The target is a bacterial toxin of the RelE/ParE family, from a type II toxin-antitoxin system. Its binding site is a largely helical face, bordered by an N-terminal strand and nearby loops.

Target sequence: MKVTLHPAAEQDVHEAAAFYEREGSPIVAARFVAEFKRLAALLLEHPDIGSPRSNGQRGFAMSVFPYTVVYRVIADEVRILVVKHDSKRPGFGGRRA

The starting design is an 88-residue minibinder: MITIDEAVDKLIERIEERLKEFVSKVKIEDEEAFKELLKELLEDYKKFGRRHKDADAFREEIIALLAEAFGVSPDVIEGFADEILKKQ

Co-folded model of the target and the binder:
Amino acid sequence: MKVTLHPAAEQDVHEAAAFYEREGSPIVAARFVAEFKRLAALLLEHPDIGSPRSNGQRGFAMSVFPYTVVYRVIADEVRILVVKHDSKRPGFGGRRA
Amino acid sequence: MITIDEAVDKLIERIEERLKEFVSKVKIEDEEAFKELLKELLEDYKKFGRRHKDADAFREEIIALLAEAFGVSPDVIEGFADEILKKQ
């Protein structure tokens, strides 16, 4: 079992970190990235923990930041497709495979 | 597809460099400037994150990061943090 990141989701993480660095501080940005890494490890260990979505994906909210991680389990891979702020529309990034 | 480490390790390195730049604007001997920096960092957490389990863990993370960056005992940073949080 492995956890991977879609290129667009990688961009989501970098944009979120840049936002927190710009609007807050480097410390807040570092915390965001650390929390994301911890969540990715949790999903690897418990791929069924996220809430099912209608398109075969699962969503899991970060505990400290108002972001949701959307992922899919494919064979032995947890593939993270979206890392979005909770204010984004529910379907944001839904076409990512 | 890339691994999580591939996606974030360079990002973490860049953020750590920015953190060093951020703290280099303030000398710890200038207590008022240092208190303002620490207050700003604590308020940033309240503004952008929600602490739903353990506020002390975030406080300790900030204390540890600043102690390492300024090369001082965590007790020095903790003293300033206690003063700021009591006024809140």

All structures and binding changes described here are computed predictions, not measurements. Each trial edits the running best, and its edits are carried forward only if predicted binding improves.

Trial 1. If the binder undergoes A7L+Y45L, its complex with the target is predicted to form more readily. In binder helix 1, L7 keeps alanine's contact with target E10 and packs against V13 and H14, though a backbone hydrogen bond to H14 is lost. In helix 2, L45 rests on target V28, which tyrosine only grazed. Better nonpolar packing at either position could explain the gain, and both edits are kept.

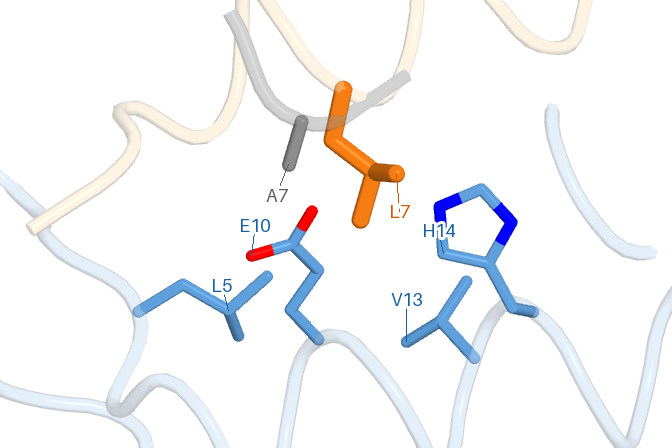
A7L is shown beside target L5, E10, V13 and H14, with the old side chain gray, the new one orange and target residues blue. Each close-up shows one of several predicted models, with close polar atoms joined by dashes; the description keeps to bonds found in a majority of the models.

Trial 2. With R51E+K53P in place, the target is engaged about as well as by the running best, according to the prediction. Neither loop position holds a steady contact with the target before or after the change. The edits are not kept.

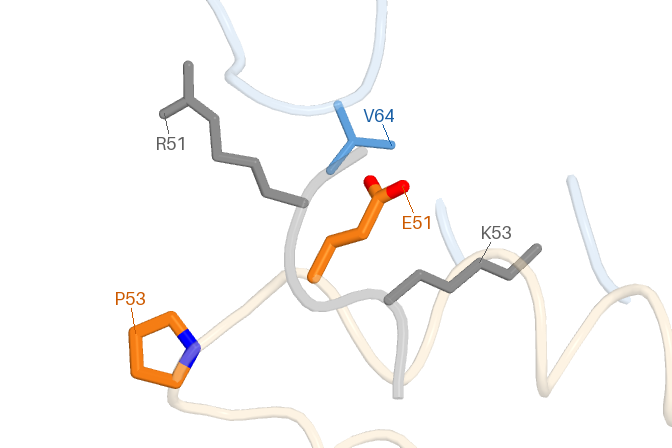
R51E+K53P is shown near target V64, with the old binder laid onto the new pose.

Trial 3. With I15K+R18K+F48Y in place, predicted binding falls sharply. In the running best, I15 lies against target E21, P26, A29 and A30, R18 forms a salt bridge with target E21, and F48 covers target F19, Y20, E23, G24 and V28. The variant has no reliable pose to inspect, but a charge in the mostly nonpolar surroundings of position 15 is one plausible cost.

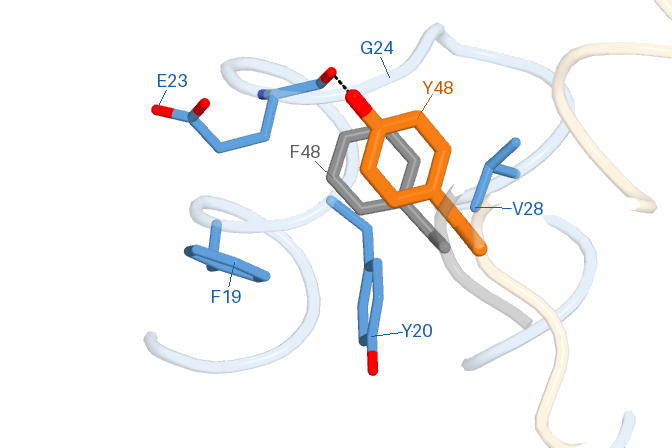
F48Y is shown with target F19, Y20, E23, G24 and V28.

Trial 4. The I15A+R50A variant is expected to bind less strongly. Its placement on the target is uncertain. Binder R50 has no stable contact to lose at this stage, so the likelier cause is that alanine is too small to fill the space I15 occupies over target P26, A29 and A30.

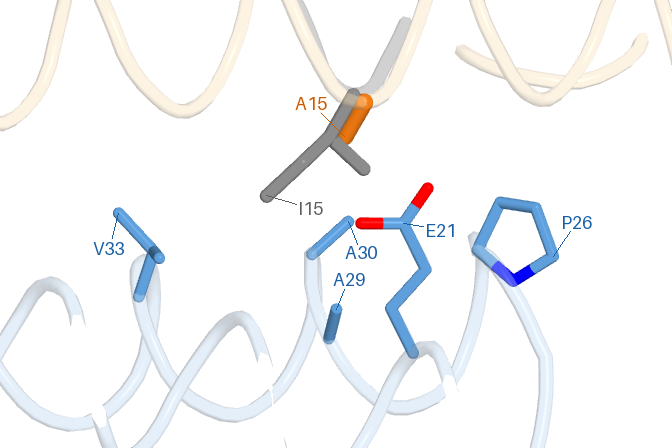
I15A is shown with target E21, P26, A29, A30 and V33.

Trial 5. The predicted affinity conferred by I15L+L45Y+E61D trails that of the running best. Binder L15 touches the same residues as isoleucine, while Y45 gives up target V28 and only brushes R31. In helix 3, the shorter D61 moves its salt bridge from target R38 to R31. The lost V28 contact is a reasonable suspect, though it is not isolated.

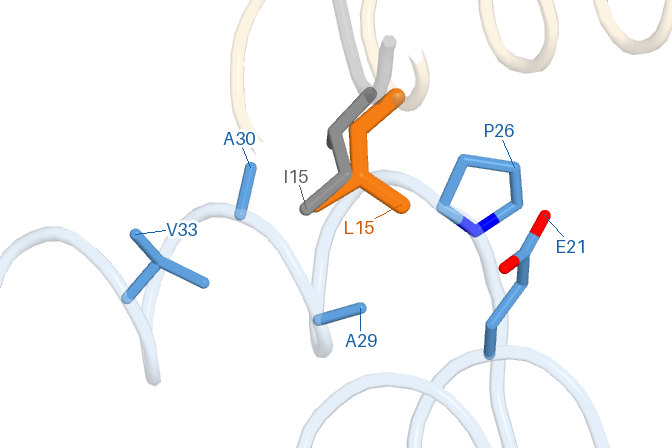
I15L is shown with target E21, P26, A29, A30 and V33.

Trial 6. Following M1V+L41A+K47Q, modelled affinity for the target decreases. Beforehand, binder M1 lies on target L5, P7 and R79, binder L41 meets target I27, and binder K47 has no steady partner. The variant cannot be placed with confidence, but shortening either hydrophobic side chain may remove useful packing.

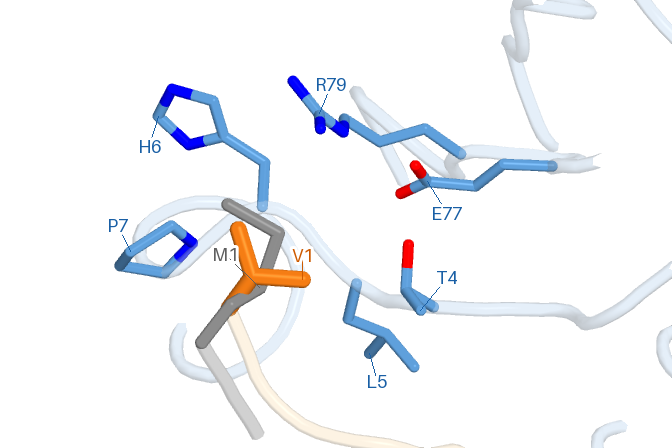
M1V is shown with target T4, L5, H6, P7, E77 and R79.

Trial 7. If the binder undergoes D44S+E61G+L66F, the complex is predicted to form far less readily. In the running best, D44 skims the target, E61 pairs with target R38, and L66 contacts target I27. No dependable pose emerges for the variant. Glycine removes the charge and may loosen helix 3, while phenylalanine may crowd target I27.

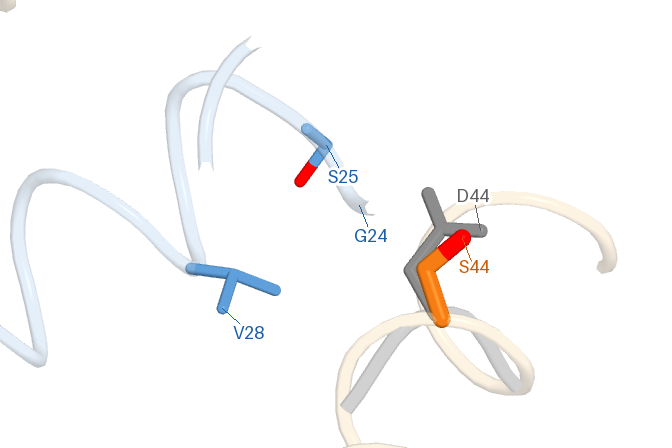
D44S is shown with target G24, S25 and V28.

Trial 8. With I12F+K53P+A55D in place, the modelled binder engages the target better than the running best does. In helix 1, I12 reached only target V33, whereas the broader F12 spans A30, V33 and A34. In the binder loop, D55 gains a salt bridge to target R31, and P53 makes no lasting contact. Both the ring and the ion pair may contribute, and all three edits are kept.

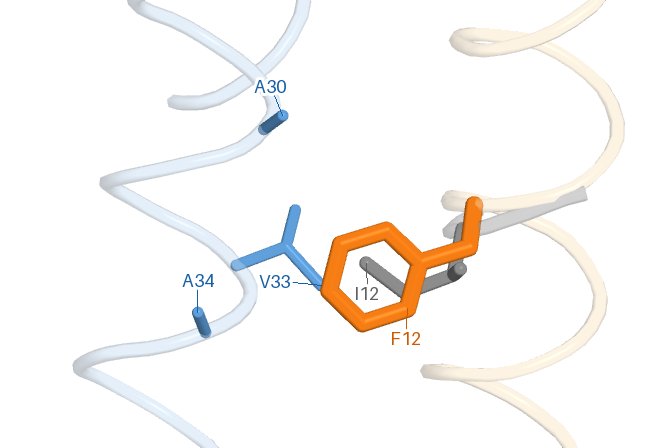
I12F is shown with target A30, V33 and A34.

Trial 9. With L7Y+F48V+R50I in place, computed binding falls steeply. Before the edits, binder L7 sits on target E10, V13 and H14, binder F48 covers target Y20, E23, G24 and V28, and binder R50 shares a backbone hydrogen bond with target V64. The new pose is unresolved. Tyrosine may be too bulky at position 7, or valine too small at 48.

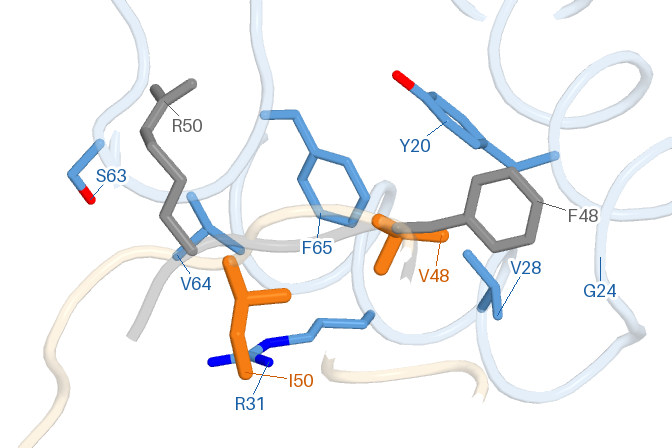
F48V+R50I is shown near target Y20, G24, V28, R31 and V64, with the variant laid onto the earlier design's pose.

Trial 10. The I2A+I15K+L65D variant is expected to bind much less strongly. It trims binder I2, which contacts target E10, and puts a charge at binder L65, which lightly touches target A30. Lysine again replaces I15 over target P26, A29 and A30, and again no trustworthy pose results. The repetition suggests that this patch disfavors charge, although other edits accompany it both times.

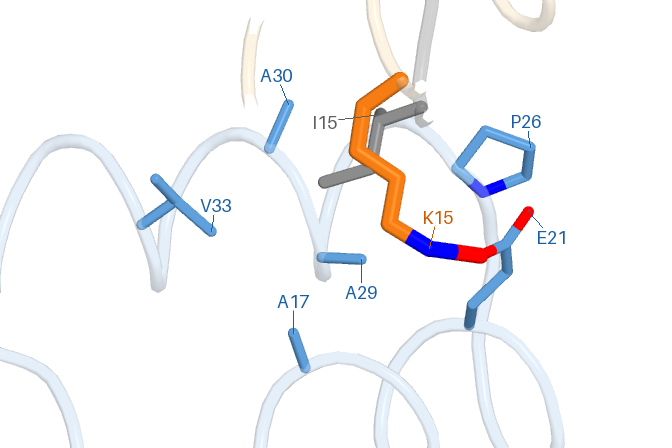
I15K is shown with target A17, E21, P26, A29, A30 and V33.

Trial 11. The predicted affinity conferred by F58Q exceeds that of the running best. In binder helix 3, phenylalanine lay against target R31 and A34, and glutamine instead meets R31 and V64. A flexible polar side chain may suit the charged surroundings of target R31 better than an aromatic ring. The gain belongs to this edit alone, and it is kept.

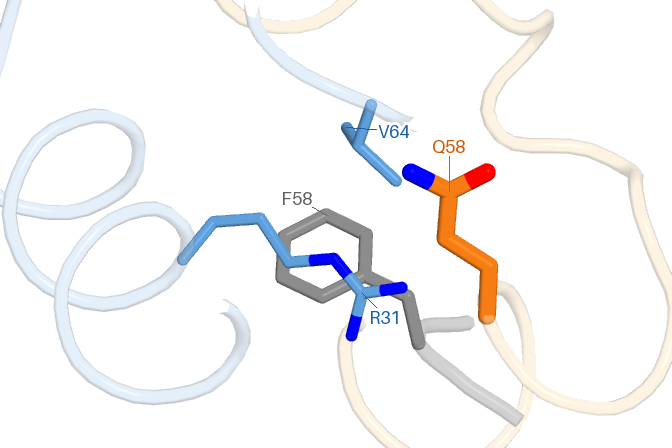
F58Q is shown with target R31 and V64, with the old binder laid onto the new pose.

Trial 12. Following R50E+E61Y, modelled affinity decreases greatly. Binder R50 by now hydrogen bonds to the backbone of target M62 and V64 and pairs with D86, whereas E50 only grazes V64. Binder Y61 loses the salt bridge to target R38 and scarcely reaches A30 and A34. An acid near target D86, the lost R38 pairing, or both may be responsible.

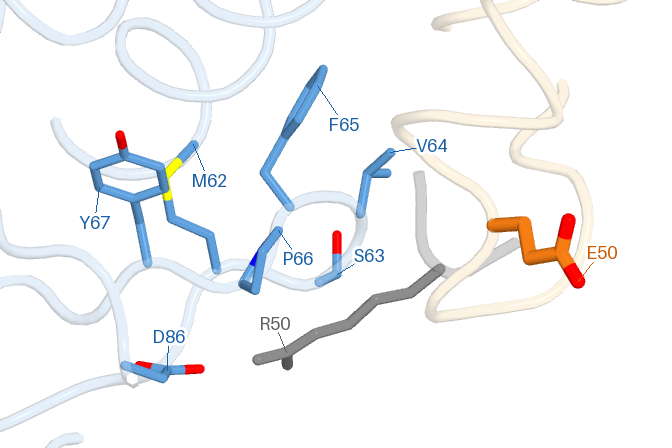
R50E is shown with target M62 through Y67 and D86.

Trial 13. If the binder undergoes I15N+L19M+E61Y, the complex is predicted to form less readily. Binder N15 hydrogen bonds to the backbone of target P26 but retains packing only on A30, while M19 preserves leucine's contacts with target P26 and I27. Binder Y61 trades its salt bridge for hydrogen bonds to the backbone of target A30 and R31. The new bonds apparently do not repay the lost packing and charge pairing.

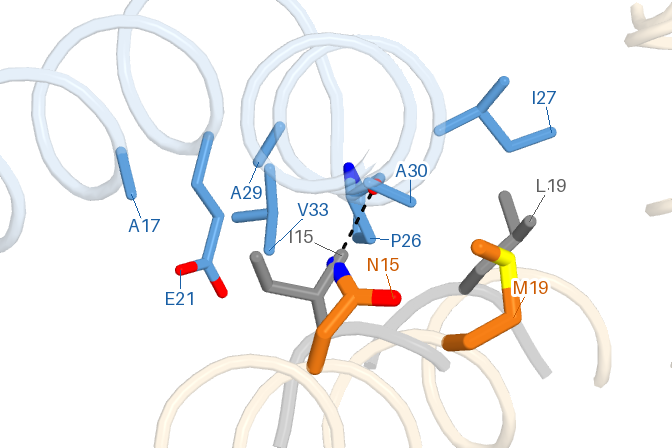
I15N+L19M is shown with target E21, P26, I27, A29 and A30.

Trial 14. With L45M in place, predicted engagement of the target is far worse than for the running best. Binder L45 contacts target I27, V28 and R31. Methionine keeps I27 and R31, with a backbone hydrogen bond to the latter, but loses V28. As with tyrosine earlier, this suggests that leucine fits V28 better, though the contacts hardly explain so large a drop.

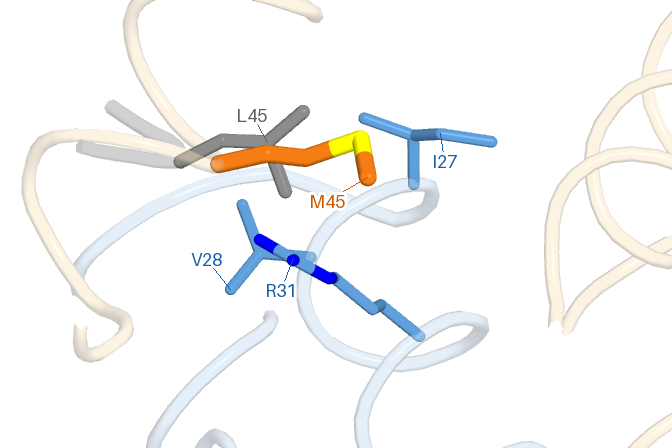
L45M is shown with target I27, V28 and R31.

Trial 15. With I4V+I63L in place, computed binding rises. At the start of helix 1, V4 retains contact with target V3, L5 and A40, and adds F36 and a backbone hydrogen bond with V3. Binder I2 also gains a backbone bond with target L5, while position 63 has no steady contact either way. The smaller valine probably lets the N-terminus settle against the target strand. Both edits are kept.

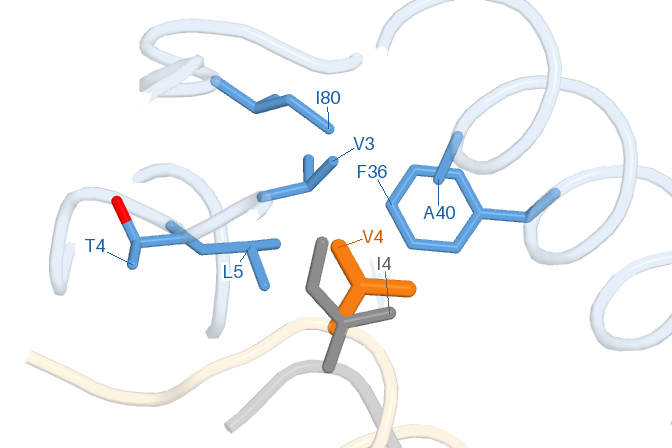
I4V is shown with target V3, T4, L5, F36, A40 and I80.

Trial 16. The R50A+R51E+E68S variant is expected to bind more strongly. Binder A50 gives up arginine's bonds to target M62, V64 and D86, instead packing on R31 and F65 and bonding to R31 through its backbone. Binder E51 loses a backbone bond to target R31 as neighboring H52 gains one, and position 68 has no stable contact before or after. The loop appears to rearrange around target R31, but no single edit can be credited. All three are kept.

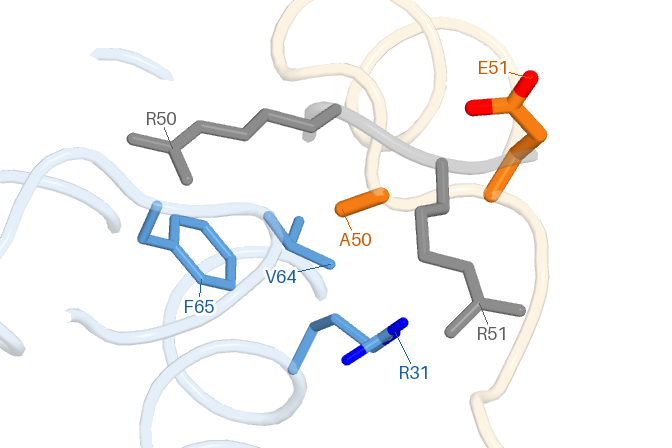
R50A+R51E is shown with target R31, V64 and F65, with the old binder laid onto the new pose.

The design from trial 16 is the overall best, with a confidently modelled interface and far better predicted binding than the start. It carries I4V+A7L+I12F+Y45L+R50A+R51E+K53P+A55D+F58Q+I63L+E68S.

Final sequence: MITVDELVDKLFERIEERLKEFVSKVKIEDEEAFKELLKELLEDLKKFGAEHPDDDAQREEILALLASAFGVSPDVIEGFADEILKKQ

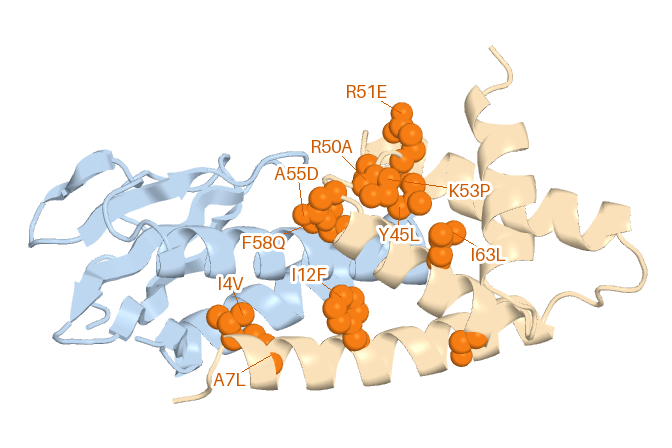
The final complex is shown with the target pale blue, the binder pale orange and side chains that differ from the start as orange spheres.

The predictions favor a binder with a closely fitted hydrophobic face along helix 1. This means a compact V4 beside the target's N-terminal strand, L7 on target V13 and H14, an aromatic F12 across target A30, V33 and A34, and I15 over target P26, A29 and A30. On helix 2, they favor L45 against target I27 and V28, and F48 over target Y20 and G24.

Around target R31, K37 and R38, the preference turns polar, with glutamine at binder position 58 and acidic residues at 61 and in the preceding loop, where a small A50 is accommodated. The predictions argue against methionine at binder position 45. Less firmly, because the edits come in combinations, they also disfavor charged, polar or small residues at 15, tyrosine at 45, replacement of F48 or E61, and an acid at 50.